Mutations in a nanobody designed against the toxin RelE

The target was the addiction module toxin RelE from the Microgenomates group, and the sequence used may represent a single domain of the protein. The site on it comprised a strand near the N-terminus, the short loop that follows, and the faces of two helices. All structures and binding effects described here were computed rather than measured, and the predictions may be mistaken.

Target sequence: MYEIILSPLAVKRYKRIGTKEQPKADRKIESLSNNPFIGKALSGEYKGRFSLRAWPLRIIYTIDREAQTVTIITINYRGSVYKN

Starting nanobody (VHH) sequence: QVQLVESGGGLVQAGGSLRLSCAVSGRTDNIGAVGWFRQAPGKEREFVATISWLFDKTLYADSVKGRFTISRDTAKNMVFLQMNSLKIEDTALYYCAVDLNKRWKPPKNEDKVDYWGQGTQVTVSS

Here is the predicted structure of the unmutated complex.
């Protein structure tokens, strides 16, 4: 199983998730521990990152297979996920 | 650099209750989880309970489930361990422990601990 760590940005964004969306976000984050490859690999300037849909949210993360660690980079409502 | 100060230990009869406190100070903006470990004389230090600072997730050792409750007050940077139905085998030095990583699941493993308190003694008598 993979260990899941949240970046400082991901922590900030997680705190902004509405109570209605929270249970789905939690289930999607938990699913990454079992299989981090369920998300879509990104390309271009975001190469090396993955995107997991939890509509209306998206979870952007990286996988370190050697360390068995998923790092969640950000969690955002659709349309704002790639902002710093 | 984080400093941990435990309090609330003492002598209590079996079946009784105690509440331990851990005050966390210093650079507290990076706390990921705070937990409790214990060490009885002649035994290795063992995990008791942990709580995520950010995700409100808790984890307990099987030996304390249903009897102990961990909680936190993030505004005051405090963590508490409510110990009910105490048994003689709960006698130990109880350590507060801090993990600085923002893990989704708070860790059981003491090699994930970044800072330790000095410990507070809990003694349960018959």
């Amino acid at each position: 199983m993979y260990e899941i760590i949240l970046s400082p940005l991901a922590v900030k964004r997680y705190k902004r998730i509405g109570t209605k969306e929270q249970p789905k976000a939690d289930r999607k984050i938990e699913s990454l521990s079992n299989n981090p490859f369920i998300g879509k690999a990104l390309s271009g300037e975001y190469k090396g990152r993955f995107s997991l849909r939890a509509w209306p949210l998206r979870i952007i993360y990286t996988i370190d297979r050697e360390a068995q660690t998923v790092t969640i980079i950000t969690i955002n409502y659709r349309g704002s996920v790639y902002k710093n | 650099q984080v400093q941990l100060v435990e309090s609330g230990g003492g002598l209590v009869q079996a079946g009784g209750s105690l509440r331990l406190s851990c005050a966390v100070s210093g650079r507290t903006d990076n706390i990921g989880a705070v937990g409790w470990f214990r060490q009885a004389p002649g035994k290795e230090r063992e995990f008791v309970a942990t709580i995520s600072w950010l995700f409100d997730k808790t984890l307990y050792a099987d030996s304390v489930k249903g009897r102990f409750t961990i909680s936190r007050d993030t505004a005051k940077n405090m963590v508490f361990l409510q110990m009910n139905s105490l048994k003689i085998e709960d006698t130990a030095l109880y350590y507060c422990a801090v993990d600085l990583n923002k893990r989704w699941k708070p860790p059981k493993n003491e090699d994930k601990v970044d800072y330790w308190g000095q410990g507070t003694q809990v003694t349960v008598s018959s």

Residues are numbered sequentially along each chain, without an antibody numbering scheme. On the target, the strand included Glu3 to Leu6, and Ser7 lay in the loop. The helices contributed Pro8, Val11, Tyr14 and Lys15, and further along the chain Asp26, Ile29, Glu30 and Ser33.

In the starting model, the nanobody's CDR3 ran alongside the target strand, with main-chain hydrogen bonds from Lys102 to target Leu6 and from Trp104 to target Ile4. Nanobody Arg103 and Lys105 formed salt bridges with target Glu3 and Glu30, respectively. From CDR2, Leu54 touched target Val11, and Phe55 lay against target Leu6 and Tyr14. Each design below added one nanobody mutation to the best design so far and was compared with it.

Design 1. The CDR3 mutation R103E was predicted to bind far worse than the starting design. Nanobody Arg103 had rested against Glu3 on the target strand and formed a salt bridge with it. With glutamate in its place, the complex could not be modelled with confidence. Loss of the arginine's pairing was the likely cause, and setting one carboxylate near another may have added repulsion. The mutation was discarded.

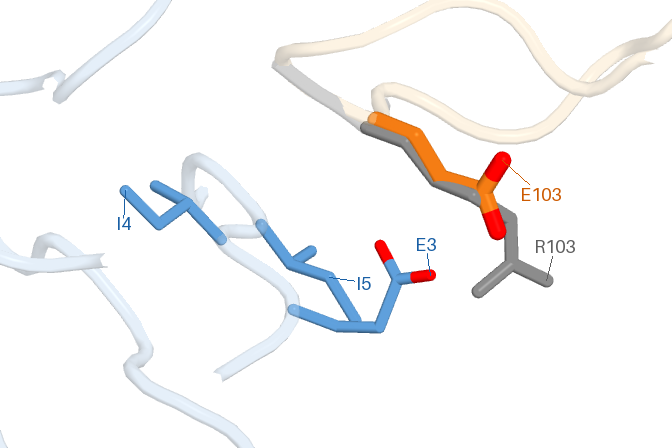
R103E near target Glu3, Ile4 and Ile5, with the old side chain in gray, the new one in orange and target residues in blue. Throughout, dashed lines are the polar contacts of just the one model drawn; only those that persist from model to model count as bonds in the text.

Design 2. R103N, at the same position, underperformed the starting design in silico by a wide margin. Asparagine is polar but neutral, and much shorter than arginine, so it could not reproduce the salt bridge to target Glu3. No reliable binding geometry emerged. This suggested that avoiding a charge clash was not enough, and that the arginine itself contributed something. Arg103 was retained.

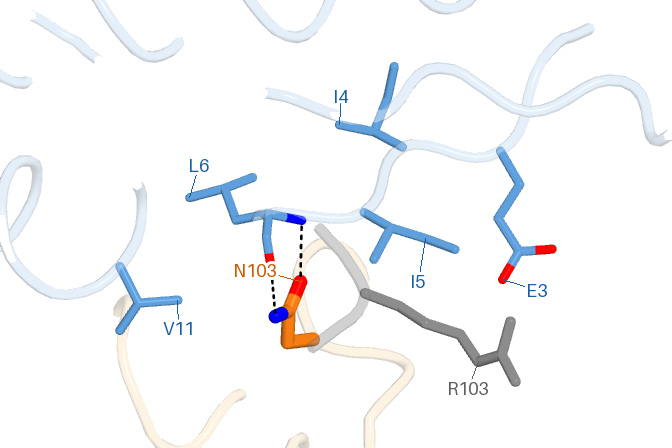
R103N shown with target Glu3, Ile4, Ile5, Leu6 and Val11.

Design 3. With W104Y in CDR3, the nanobody was predicted to bind much worse. Trp104 had lain against target Ile4, Tyr14, Asp26 and Ile29, bridging the strand and both helices, and had hydrogen-bonded to Glu30. Tyrosine kept the main-chain bond to Ile4 and the contacts with Ile4, Asp26 and Ile29, and it hydrogen-bonded to both the side chain and the backbone of Asp26. However, it lost Tyr14 and Glu30. Elsewhere, nanobody Leu54 reached target Lys15, and nanobody Lys112 formed a salt bridge with target Glu3. These gains apparently could not make up for the fit of the larger indole ring, and the mutation was not kept.

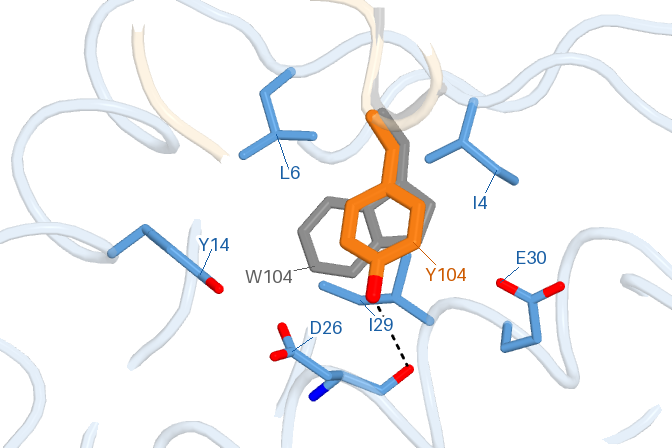
W104Y among target Ile4, Leu6, Tyr14, Asp26, Ile29 and Glu30.

Design 4. R103K was predicted to bind far worse than the starting design. Lysine preserved the positive charge that had faced target Glu3, yet the model gave no dependable placement of the nanobody. Arginine ends in a flat guanidinium group that can engage both oxygens of a carboxylate, whereas lysine is somewhat shorter and ends in a compact amine. Reach and geometry therefore seemed to matter as well as charge. The starting design remained the best design so far.

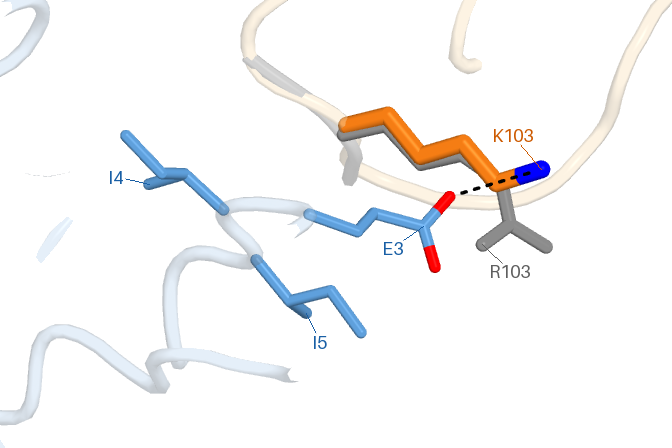
R103K beside target Glu3, Ile4 and Ile5.

Design 5. W104G led to a large drop in performance in silico. Glycine removed the entire side chain that had contacted target Ile4, Tyr14, Asp26 and Ile29 and bonded to Glu30, and the predicted complex became too uncertain to interpret. Although glycine can in principle make the same main-chain hydrogen bond, it would leave the space between strand and helices empty and make the loop more flexible. The mutation was dropped.

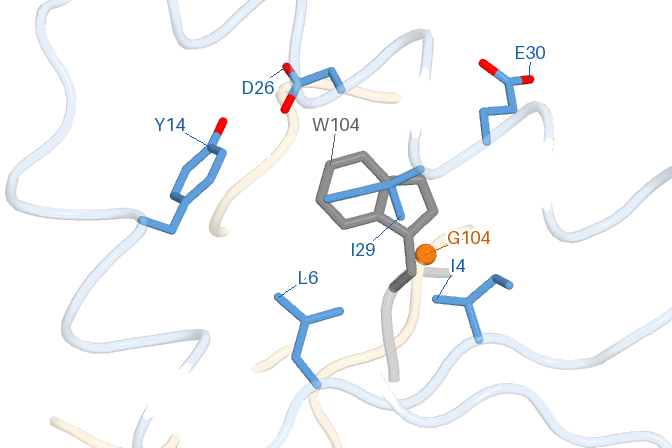
W104G with target Ile4, Leu6, Tyr14, Asp26, Ile29 and Glu30 around it.

Design 6. The nanobody carrying R103V was predicted to bind far worse. Valine is often well suited to an extended backbone, but its short, nonpolar side chain could offer nothing like arginine's salt bridge to target Glu3. The modelling again failed to settle on a trustworthy complex, consistent with a need for that specific pairing. Arg103 stayed in place.

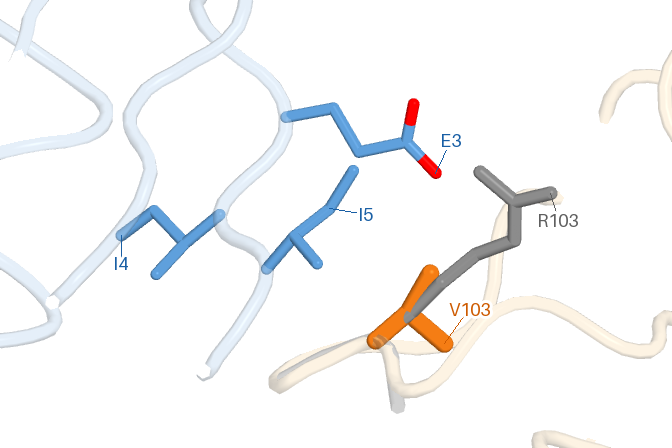
R103V next to target Glu3, Ile4 and Ile5.

Design 7. K105H, in CDR3, outperformed the starting design in silico. Nanobody Lys105 had formed a salt bridge with Glu30 on a target helix, and histidine replaced this with a hydrogen bond to the same residue. A full positive charge was thus apparently unnecessary here. The imidazole ring has fewer rotatable bonds than lysine and may have met the carboxylate at a lower cost in flexibility, although the contacts alone did not establish this. K105H was carried forward, and this became the best design so far.

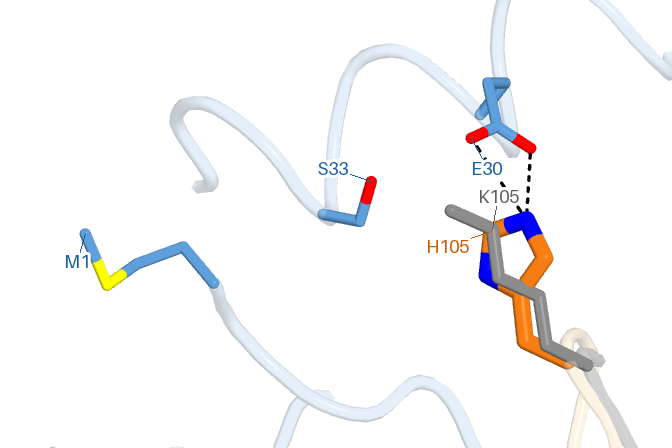
K105H shown with target Met1, Glu30 and Ser33.

Design 8. Adding K102R in CDR3 gave a nanobody that was predicted to bind better than design 7. Lys102 had made its main-chain hydrogen bond with target Leu6 and touched Val11. Arginine preserved these interactions, added a hydrogen bond to the backbone of Leu6, and lay along Leu6, Ser7 and Pro8, where the target strand turns into the helix. Nanobody Trp104 also gained contact with target Leu6. The longer side chain, with its broad hydrogen-bonding tip, probably covered this corner more completely. K102R was kept alongside K105H.

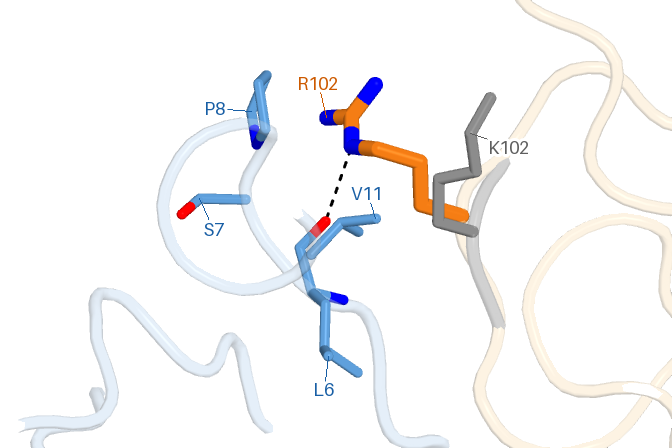
K102R with target Leu6, Ser7, Pro8 and Val11.

Design 9. The CDR2 mutation L54I performed about the same in silico as design 8. Leucine had touched Val11 on a target helix, and isoleucine did likewise. The two side chains have the same size and similar hydrophobicity, so this contact appeared insensitive to where the chain branched. With no advantage to the change, Leu54 was retained.

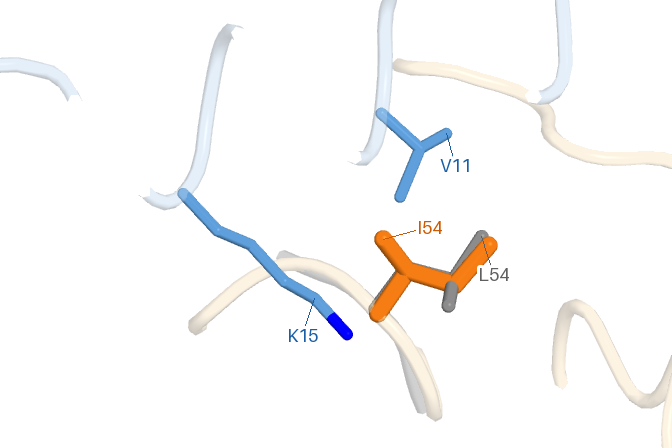
L54I near target Val11 and Lys15.

Design 10. P106L, further along CDR3, was predicted to bind better than design 8. Neither proline nor leucine made a persistent contact with the target, so the interface contacts did not explain the gain. Replacing proline relaxes a backbone constraint, which might have helped the preceding residues settle against the target, but this remained conjecture. The best design so far now carried K102R, K105H and P106L.

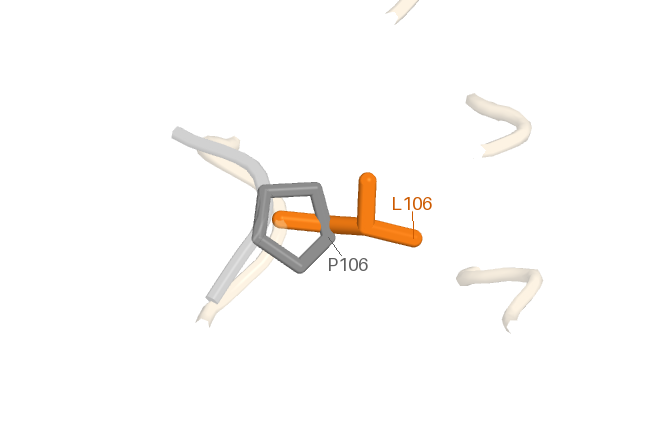
P106L in the nanobody, with no target residue close enough to be drawn.

Design 11. R103K, now introduced into design 10, underperformed it greatly in silico. In this background, Arg103 lay against target Glu3 and Ile5 and maintained its salt bridge with Glu3. Lysine still touched Glu3 but lost both the salt bridge and the Ile5 contact. Nanobody Arg102 also lost contact with target Ser7, while nanobody Phe55 gained contact with target Val11. The model supported the inference from design 4 that a positive charge alone could not stand in for arginine, and the mutation was rejected.

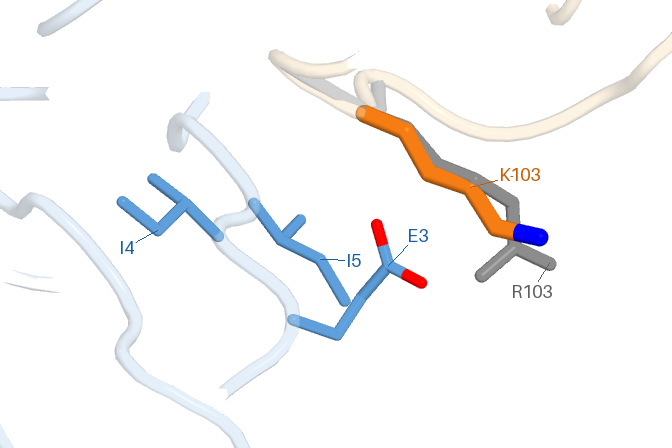
R103K in the later background, with target Glu3, Ile4 and Ile5.

Design 12. W104M was predicted to bind much worse than design 10. Methionine kept the main-chain bond to target Ile4 and touched Ile4, Asp26, Ile29 and Glu30, but it lost tryptophan's contacts with Leu6 and Tyr14 and its hydrogen bond to Glu30. The neighbouring nanobody His105 also lost its hydrogen bond and contact with target Glu30, which instead formed a salt bridge with nanobody Lys57. A slender, flexible hydrophobic chain seemed unable to span the space that the rigid indole had occupied. Trp104 was kept.

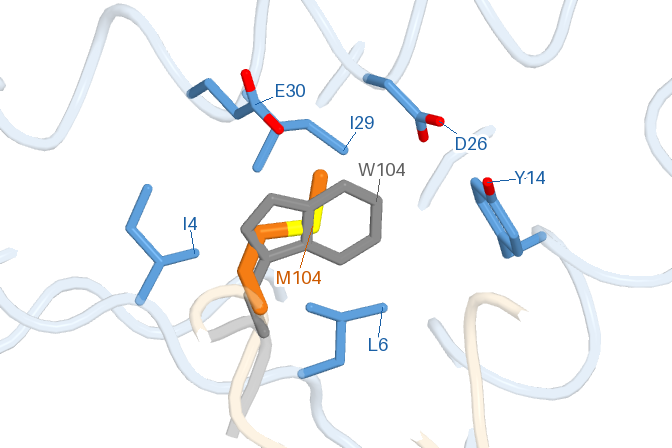
W104M surrounded by target Ile4, Leu6, Tyr14, Asp26, Ile29 and Glu30.

Design 13. R102Q underperformed design 10 in silico. Glutamine retained the main-chain pairing with target Leu6, still lay against that residue, and touched Val11. It lacked arginine's additional hydrogen bond to the Leu6 backbone and its contacts with Ser7 and Pro8. A salt bridge appeared between nanobody Lys112 and target Glu3 but did not offset the change. Glutamine thus resembled the original lysine, which reinforced the inference that arginine's advantage came from covering the turn. The mutation was not adopted.

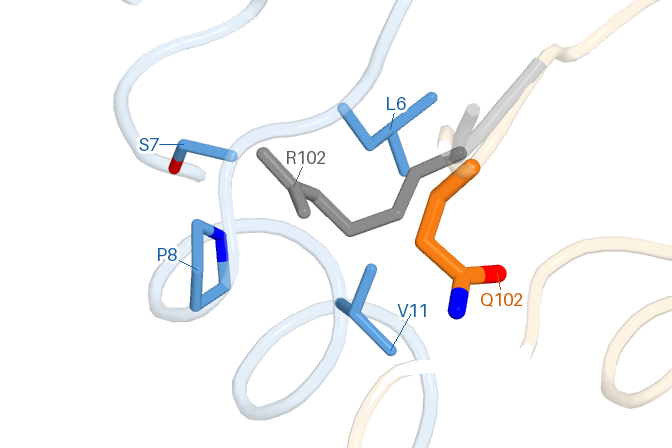
R102Q beside target Leu6, Ser7, Pro8 and Val11.

Design 14. With R103Y, the nanobody was predicted to bind far worse than design 10. Tyrosine lay against target Glu3 and Ile5, just as arginine had, but could not form the salt bridge. Because the other contacts at this position survived, the result pointed to the ion pair with Glu3 as the feature that surface coverage could not replace. Arg103 was again retained.

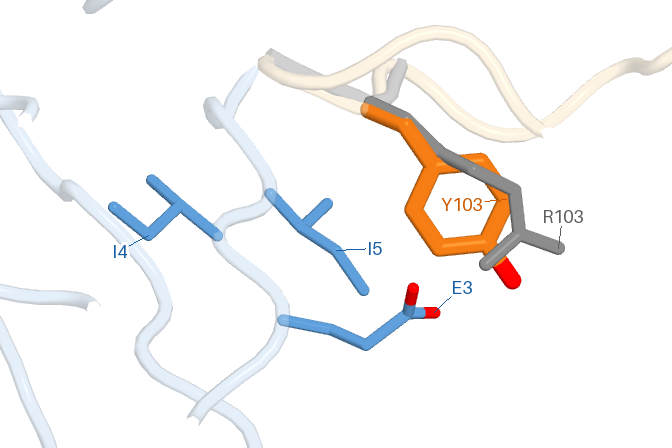
R103Y shown with target Glu3, Ile4 and Ile5.

Design 15. In silico, W104H underperformed design 10 by a large margin. Histidine preserved the main-chain bond to target Ile4 and the hydrogen bond to Glu30, and it touched Ile4, Ile29 and Glu30. Its smaller ring no longer reached Leu6, Tyr14 or Asp26, so the polar interactions alone appeared insufficient. Tyrosine, methionine and histidine had all lost contact with target Tyr14, suggesting that the full breadth of the indole was needed. The mutation was discarded.

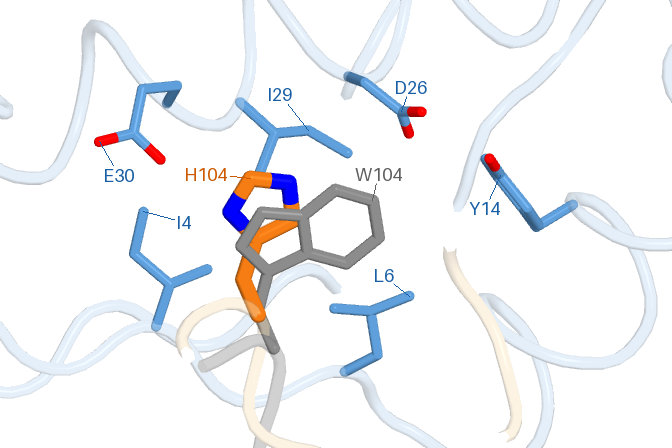
W104H among target Ile4, Leu6, Tyr14, Asp26, Ile29 and Glu30.

Design 16. F55Y, in CDR2, was predicted to bind worse than design 10. Tyrosine lay against target Leu6 and Tyr14 as phenylalanine had, so the contacts did not account for the decline. The added hydroxyl gained no hydrogen bond with the target and may have been unfavourable beside this largely nonpolar patch. Phe55 was retained.

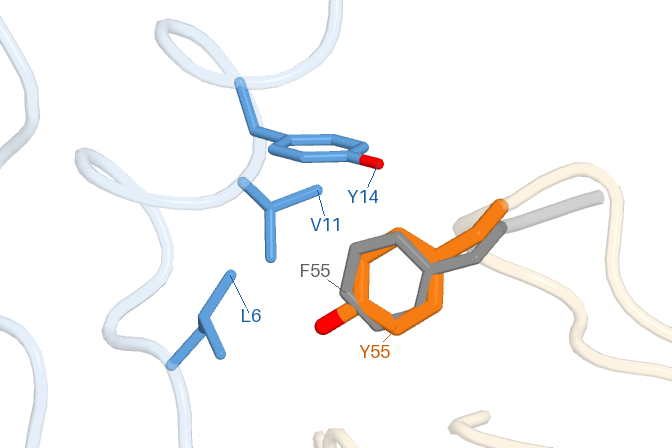
F55Y near target Leu6, Val11 and Tyr14.

The best design overall was design 10, which combined K102R, K105H and P106L. It was predicted to bind far better than the starting nanobody, and its interface was modelled with confidence.

Final nanobody sequence: QVQLVESGGGLVQAGGSLRLSCAVSGRTDNIGAVGWFRQAPGKEREFVATISWLFDKTLYADSVKGRFTISRDTAKNMVFLQMNSLKIEDTALYYCAVDLNRRWHLPKNEDKVDYWGQGTQVTVSS

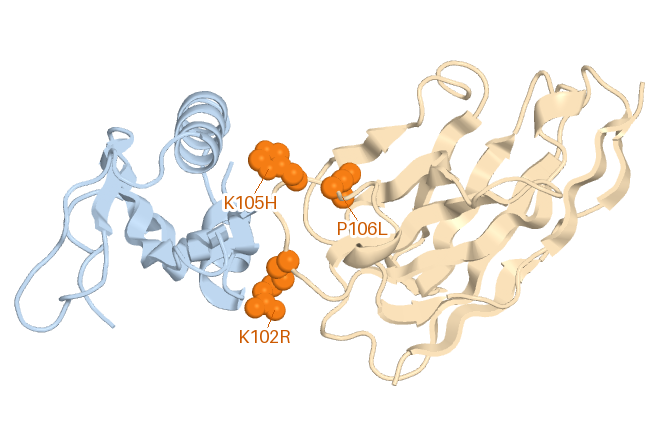
The whole final complex, with the target in pale blue, the nanobody in pale orange and the side chains that differ from the start as orange spheres.

Taken together, the predictions favored a CDR3 that paired through its main chain with target Ile4 and Leu6, with nanobody Arg103 and Trp104 carrying the interface. Position 103 called for arginine, salt-bridged to target Glu3 and resting on Ile5. Position 104 called for tryptophan, which spanned target Ile4, Leu6, Tyr14, Asp26 and Ile29 and hydrogen-bonded to Glu30. Every replacement tried at either position, even lysine for arginine or another aromatic ring for tryptophan, was predicted to bind far worse.

Around this core, the predictions favored arginine at nanobody position 102, covering target Leu6 to Pro8, and histidine at 105, hydrogen-bonded to target Glu30. Leucine was preferred to proline at 106 for reasons that remained unclear. In CDR2, leucine or isoleucine at 54 suited target Val11, and phenylalanine at 55 suited target Leu6 and Tyr14. The changes to avoid, on these predictions, were disrupting the salt bridge to Glu3, shrinking the ring at 104, shortening the side chain at 102 and adding a hydroxyl at 55.